Designing a nanobody against a parvulin-like PPIase

The target is a parvulin-like PPIase: MTKQISASHILISTENLPPDEAQRKIKKLKQRISQGETFAQVAREASSCPSSARGGSLGTFAKGQMVPEFEEVAFALEPGEISEPVKTEFGYHLILRQT

The starting nanobody, numbered sequentially along its chain: QVQLVESGGGLVQAGDSLRLSCAASGRNPGLAAVAWFRQAPGKEREFVAAILLQFSKTYYADSVRGRFTISKDNAKNTVNLRMNSLKSEDTAIYYCAAEKENILKKPYTPSNLDYWGQGTQVTVSS

Computed backbone of the complex, before any changes:
């Protein structure tokens, strides 16, 4: 049976924002979480992705389903762990592995 | 829940153009991705084209690149597939499919798409 995980993410899109500015913003969001704000609250307030309405939740997925840059990091996390900023074609992400 | 309805299919001659439309309805019709797949007689369903709606990023199968264009129409809340230079091998049932929220799922993989229309027939005669 293929390994499945569940995860949430926060995206700062580079669609209308320079990459270095998006990177600085995503780093500040990680700091807010480390200082006590929940990942879901920060996602609802700041994420550029429609999943922000669900606290960043992406549900459960298996290897092969997601874009490679995101997936590689997500499957390497331990449950409960939040990634360093991850660059994809969409911008910069934080990833929280839930299970 | 989302309901998808395709329209615009029909019978045309090789070299002609057709425009397919996919309309979404439901309580929250916002979608992360819309894709077109097709299934020819005796063949497996294959990817044709997809669009990530928030980013207007598009994907095309090699067999249709340069001939087909996927686009969104925000005024009508539809996703359209303009098919130019049609060939007999384009004959198929064309399905609209959608992913509601996860932009990170590959839209060209059928199992990643949770909502499917009933399909519209396109027949290209010689």
């Amino acid at each position: 049976m293929t390994k499945q995980i569940s995860a949430s993410h926060i995206l700062i899109s580079t669609e209308n924002l320079p990459p270095d500015e998006a990177q600085r913003k995503i780093k500040k969001l990680k700091q807010r979480i480390s200082q006590g704000e929940t990942f879901a609250q920060v996602a609802r307030e700041a994420s550029s992705c429609p999943s922000s309405a669900r606290g960043g939740s992406l549900g459960t997925f298996a290897k092969g389903q997601m874009v490679p840059e995101f997936e590689e990091v997500a499957f390497a996390l331990e449950p409960g762990e939040i990634s360093e900023p991850v660059k994809t074609e969409f911008g910069y992400h934080l990833i929280l592995r839930q299970t | 829940q989302v309901q998808l309805v395709e329209s615009g299919g029909g019978l045309v001659q090789a070299g002609d153009s057709l425009r397919l439309s996919c309309a979404a309805s439901g309580r929250n019709p916002g979608l992360a991705a819309v894709a077109w797949f097709r299934q020819a007689p005796g063949k497996e369903r294959e990817f044709v084209a997809a669009i990530l709606l928030q980013f207007s990023k598009t994907y095309y199968a090699d067999s249709v690149r340069g001939r087909f264009t996927i686009s969104k129409d925000n005024a009508k809340n539809t996703v359209n597939l303009r098919m130019n230079s049609l060939k007999s091998e384009d004959t198929a049932i064309y399905y609209c499919a959608a992913e509601k929220e996860n932009i990170l799922k590959k839209p060209y993989t059928p199992s990643n798409l949770d909502y499917w229309g009933q399909g519209t027939q396109v027949t290209v005669s010689s």

All structures and binding outcomes here are computed predictions, with no laboratory measurement of affinity behind them.

Trial 1. The binder takes four swaps: Q54R, K57R and Y59H in CDR2, and L104K in CDR3. Q54 hydrogen-bonds to the target's S48 backbone, K57 forms a salt bridge with target E89, and Y59 grazes that glutamate. L104 sits among target H9, F70, F90 and H93, with a backbone hydrogen bond to V67. The result is a large predicted loss, and the starting design remains the running best. No reliable bound structure emerges. A charge forced into an aromatic pocket is a plausible cause, though no swap is isolated.

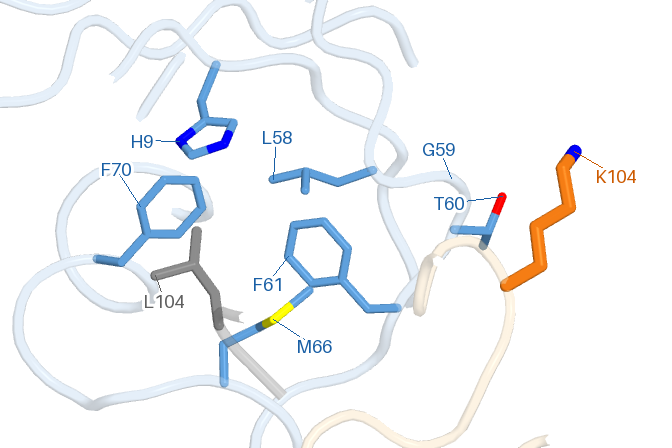
L104K overlaid on the earlier design's pose near target H9, M66 and F70, with the old side chain gray, the new one orange and target residues blue. Each close-up shows one of several predicted models, with close polar atoms joined by dashes; the text follows the consensus of the predictions, so the two can differ.

Trial 2. The swaps are L52F, Y59E, I103F and K106R. Binder L52 touches target F90, Y59 skims E89, and I103 lies against C49 and F90. K106 contacts target Q65 and M66 and hydrogen-bonds to the G64 and Q65 backbones. The set is predicted to be roughly neutral and is not kept. Binder F103 reaches target L11 and P50 as well, but E59 brings a like charge near target E89, and R106 loses the G64 bond. These effects may cancel.

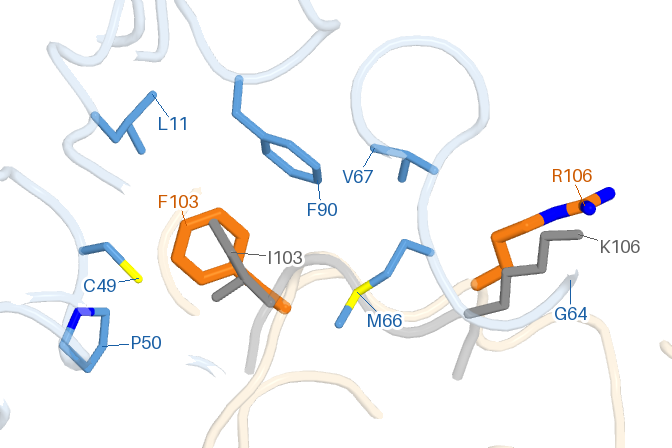
K106R and I103F near target L11, C49, P50, M66 and F90.

Trial 3. N102F replaces a small polar CDR3 residue that rests against target L58 and M66. This is predicted to diminish binding, and the running best stands. The model cannot place the variant with confidence. Hydrophobic neighbors evidently do not guarantee a welcome for a ring, which may lack room here.

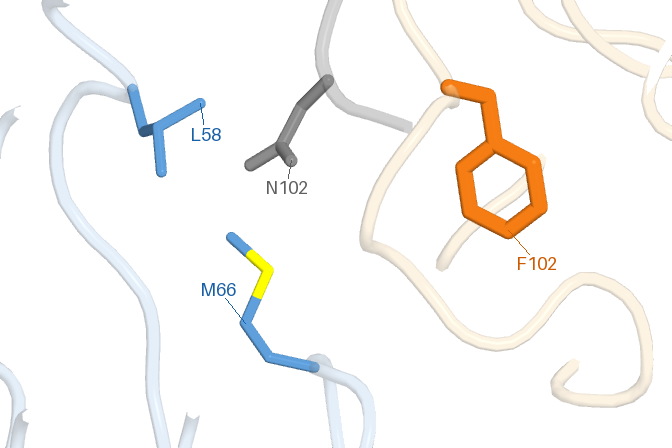
N102F beside target L58 and M66.

Trial 4. E101F changes the CDR3 glutamate that lies against target R54 and forms a salt bridge with it. The swap brings a predicted gain and joins the running best. Binder F101 still contacts the arginine, and now also packs against target S51, in a helix, with a backbone-to-backbone hydrogen bond. A ring that covers surface may be worth more than an ion pair that must compete with water.

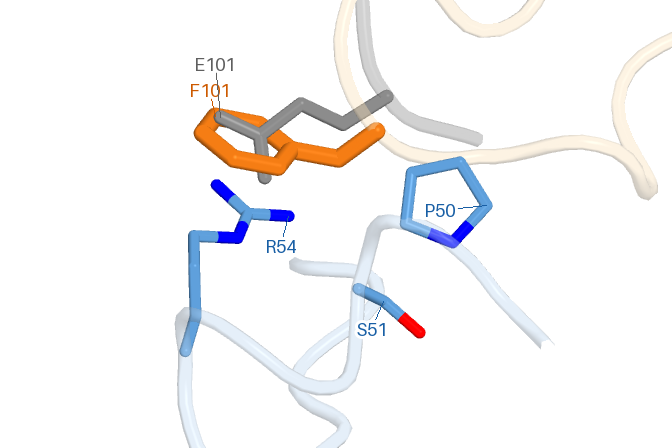
E101F beside target P50, S51 and R54.

Trial 5. N102L puts leucine in place of the binder asparagine next to target L58 and M66. A large predicted loss follows, so the swap is dropped. No dependable pose is found. Since leucine is close to asparagine in size, bulk alone is unlikely to explain both this and N102F. The polar amide or asparagine's backbone flexibility may matter.

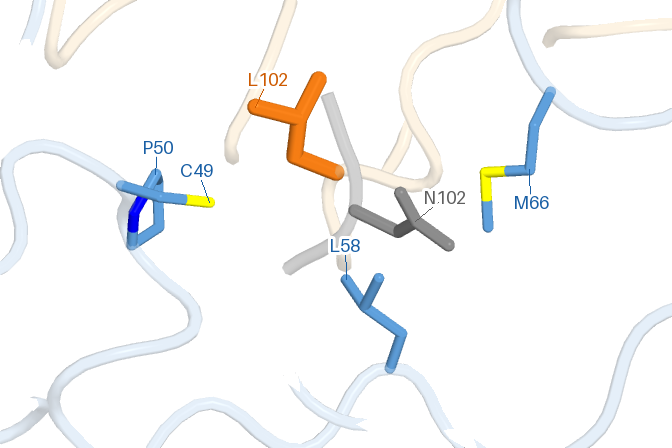
N102L near target C49, P50, L58 and M66.

Trial 6. L104I rearranges the binder side chain lodged among target H9, F70, F90 and H93. It is predicted to be deleterious, and leucine stays. Isoleucine keeps target F70, F90 and the V67 backbone bond, but exchanges the histidines for L58 and M66. The two residues are isomers, so shape is the likely reason: branching nearer the backbone seems to fit this pocket less well.

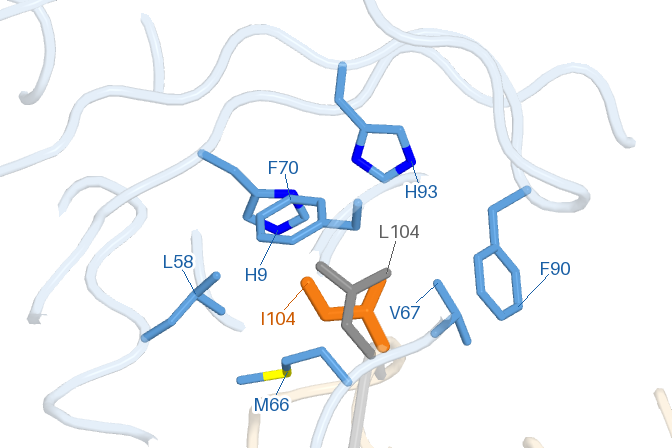
L104I among target H9, L58, M66, F70, F90 and H93.

Trial 7. The swaps are G30S, Q54F, F101E and K105Y. Binder G30, in CDR1, has no stable contact, Q54 bonds to the target's S48 backbone, F101 covers target S51 and R54, and K105 touches M66. Together they are predicted to diminish binding greatly, and none is kept. Binder F54 trades its hydrogen bond for contact with target P50, Y105 adds Q65, and E101 hardly reaches the target's R54. Undoing trial 4 probably accounts for part of the loss.

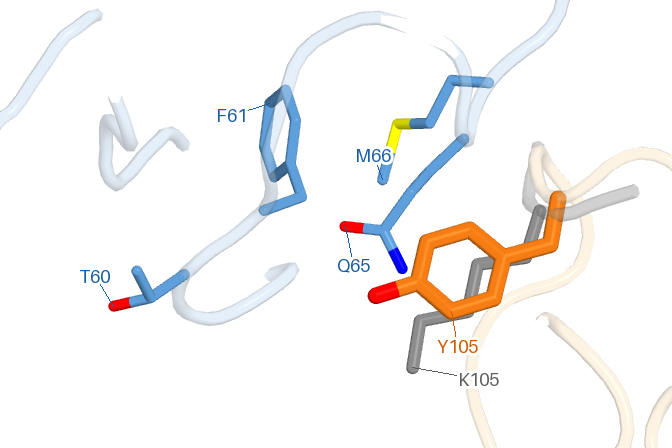
K105Y near target T60, F61, Q65 and M66.

Trial 8. F55I removes a CDR2 ring that lies against target E15 and F90. The outcome is a predicted loss, leaving the running best unchanged. Binder I55 keeps target F90 but touches E89 instead of E15. A shorter, branched side chain may span this patch less well than a flat ring.

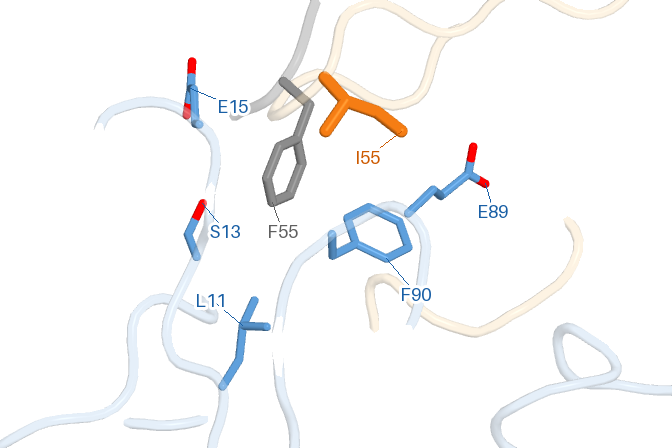
F55I near target L11, S13, E15, E89 and F90.

Trial 9. F55H exchanges the same binder phenylalanine, between target E15 and F90, for a smaller, polar ring. The swap is predicted to be strongly deleterious and is discarded. The complex has no trustworthy pose. Taken with F55I, this suggests that the site favors both the size and the hydrophobicity of phenylalanine.

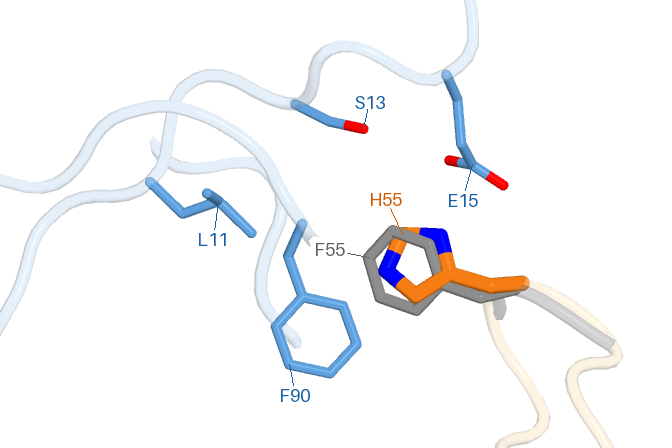
F55H overlaid on the earlier design's pose near target L11, S13, E15 and F90.

Trial 10. F55Y and L104K alter two binder residues that both touch target F90, with F55 also meeting E15 and L104 meeting H9, F70 and H93. The pair gives a large predicted loss and is not carried forward. Again the binder cannot be placed reliably. L104K is shared with trial 1, which strengthens the suspicion that this pocket rejects charge. The effect of tyrosine alone remains unknown.

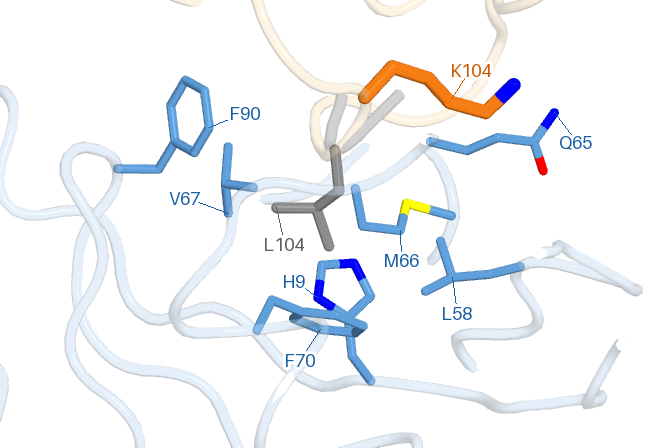
L104K near target H9, M66, V67, F70 and F90.

Trial 11. The swaps are L31I in CDR1, Q54R and S56T in CDR2, and T109I in CDR3. Of the old binder residues, only Q54 has a steady contact, its hydrogen bond to the target's S48 backbone. The set is predicted to boost binding, and all four enter the running best. Binder R54 keeps that bond and adds a salt bridge to target E15, while I109 just brushes G64. Binder F55 gains target L11, and L104 gains M66 and V67. Arginine's reach and charge offer a plausible explanation, without proving it responsible. Q54R also appeared in trial 1, a reminder that a group's outcome can hide the value of its members.

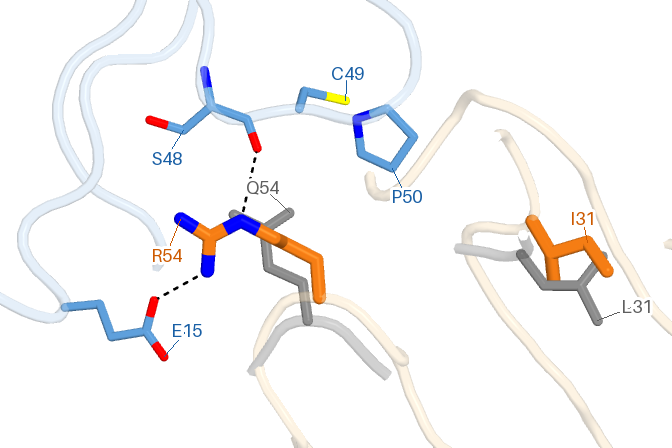
Q54R and L31I, with target E15, S48, C49 and P50.

Trial 12. The swaps are R54Y, I103V, K106R and N112H. Binder R54 engages target E15 and S48, and I103 touches C49, P50 and F90. K106 lies along the target's G64 to M66 loop, where N112 hydrogen-bonds to Q65. The predicted loss is large, and the running best holds. Binder Y54 only packs against target P50, V103 no longer reaches F90, R106 retains just the G64 bond, and H112 touches Q65 without hydrogen bonding. The damage is probably spread across these sites.

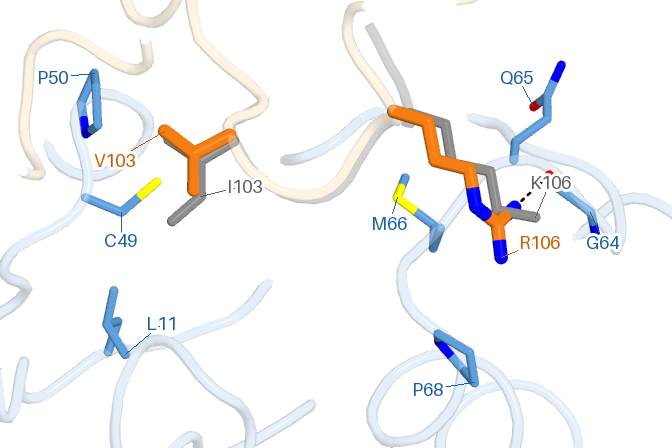
K106R and I103V near target C49, P50, G64, Q65 and M66.

Trial 13. V34M changes a CDR1 residue with no lasting target contact, and I103M changes the one against target C49, P50 and F90. The pair is predicted to be beneficial and becomes part of the running best. Binder M103 keeps those neighbors and extends to target L11, on a strand, while binder A32 picks up P50. A long, flexible side chain may fill this hydrophobic patch better, although M34, still without a steady contact, could help indirectly.

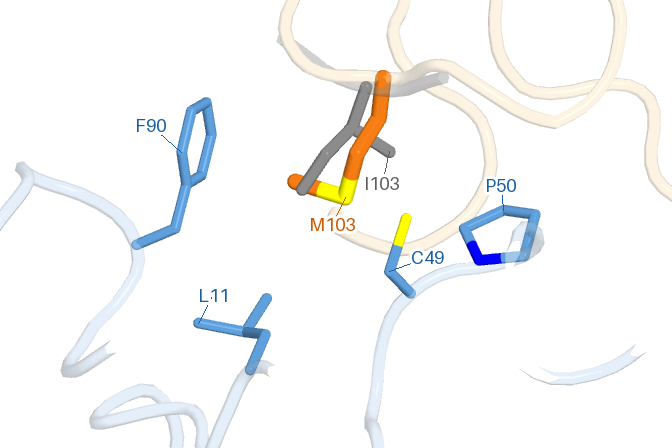
I103M among target L11, C49, P50 and F90.

Trial 14. L104T and K105V alter adjacent CDR3 residues. Binder L104 now contacts target H9, M66, V67, F70, F90 and H93, and K105 touches M66. The swaps are predicted to diminish binding sharply, so both are dropped. Binder V105 still meets target M66, but T104 retains only F70 and the V67 backbone bond. The salt bridge to target E15 and a hydrogen bond from binder N102 to the target's L58 backbone also disappear. An underfilled pocket is the likeliest cause.

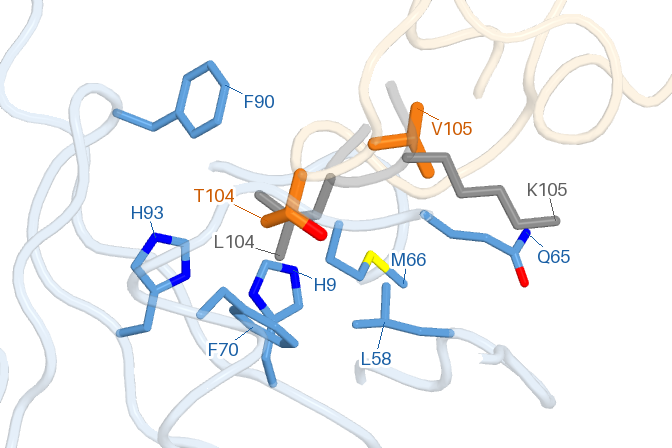
L104T and K105V near target H9, M66, F70, F90 and H93.

Trial 15. The swaps are A33L, L53R, E99I and K106L, spread over all three CDRs. The first three positions make no steady contact, while binder K106 touches target Q65 and M66 and bonds to the G64 and Q65 backbones. A predicted gain results, and the running best takes all four. Binder L106 gives up the G64 bond, keeps the others and adds target V67. Elsewhere, binder T56 gains hydrogen bonds to target E15 and K57 meets F90, while R54 loses its salt bridge and A32 and M103 leave target P50. Leucine may suit the nonpolar side of this loop, but the other swaps could contribute by reshaping the CDRs.

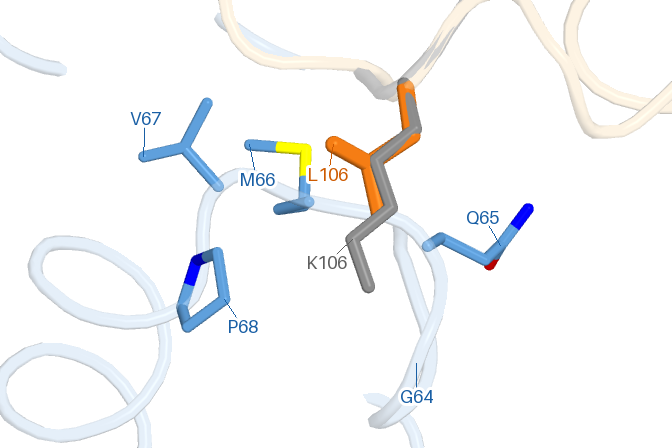
K106L along target G64, Q65, M66, V67 and P68.

Trial 16. F101G strips away the binder side chain that covers target S51 and R54. This is predicted to be deleterious, and phenylalanine is retained. Glycine makes a backbone hydrogen bond to the target's R54, but the packing and the S51 bond are gone. As in trial 4, the ring appears useful, and glycine may also loosen CDR3.

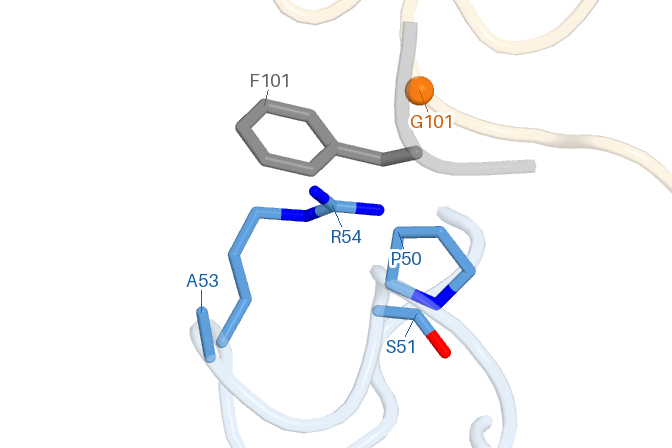
F101G near target P50, S51, A53 and R54.

Trial 17. The swaps are L52F, F55L, F101Y and N102E. Binder L52 touches target F90, F55 spans L11, S13, E15 and F90, F101 covers S51 and R54, and N102 contacts L58 and M66 while bonding to the L58 backbone. The combination yields a large predicted loss and is not kept. Binder F52 still touches target F90, but L55 loses L11 and S13, Y101 stops packing against S51, and E102 loses M66 and the hydrogen bond. This fits the earlier sensitivity of positions 55 and 102, though blame cannot be apportioned.

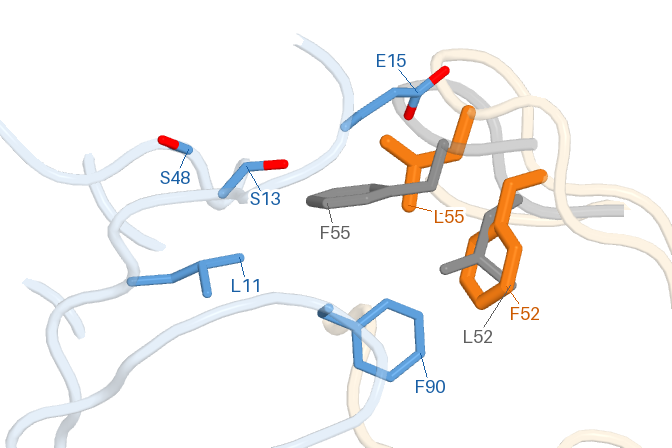
F55L and L52F near target L11, S13, E15, S48 and F90.

The overall best is the design from trial 15, carrying L31I, A33L, V34M, L53R, Q54R, S56T, E99I, E101F, I103M, K106L and T109I. It has a confidently modelled interface and a large predicted gain over the start.

Its sequence: QVQLVESGGGLVQAGDSLRLSCAASGRNPGIALMAWFRQAPGKEREFVAAILRRFTKTYYADSVRGRFTISKDNAKNTVNLRMNSLKSEDTAIYYCAAIKFNMLKLPYIPSNLDYWGQGTQVTVSS

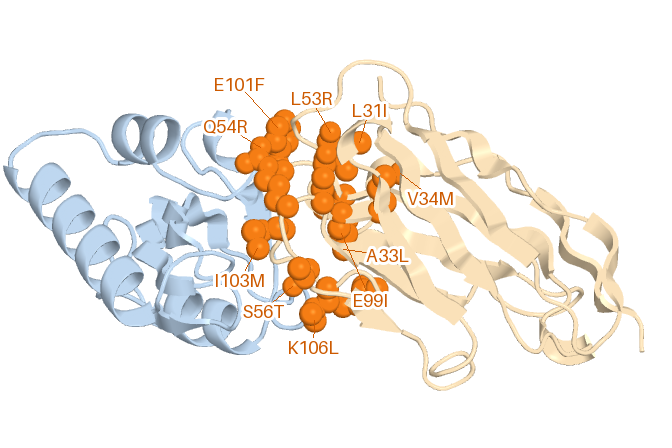
The whole final complex, with the target pale blue, the binder pale orange and side chains that differ from the start as orange spheres.

The predictions favor a binder that gathers closely fitting hydrophobic side chains around target F90. In CDR3, they favor leucine at 104 for the pocket of target H9, M66, V67, F70, F90 and H93, phenylalanine at 101 against target S51 and R54, and asparagine at 102 beside target L58. In CDR2, they favor phenylalanine at 55 across target L11, S13, E15 and F90. Swaps made singly support each of these choices. Methionine at 103 and leucine at 106 also appear suitable, but arrive only alongside other changes.

Polar contacts complete the modelled interface. Binder R54 bonds to the target's S48 backbone, T56 to E15 and N112 to Q65, while K57 pairs with E89. The backbones of binder positions 101, 104 and 106 bond to those of target S51, V67 and Q65, respectively.

The predictions argue against charged, small polar or beta-branched residues at 104, hydrophobic replacements at 102, smaller or more polar side chains at 55, and glycine or glutamate at 101. Hydrophobicity seems to help only where the side chain's shape also matches the target.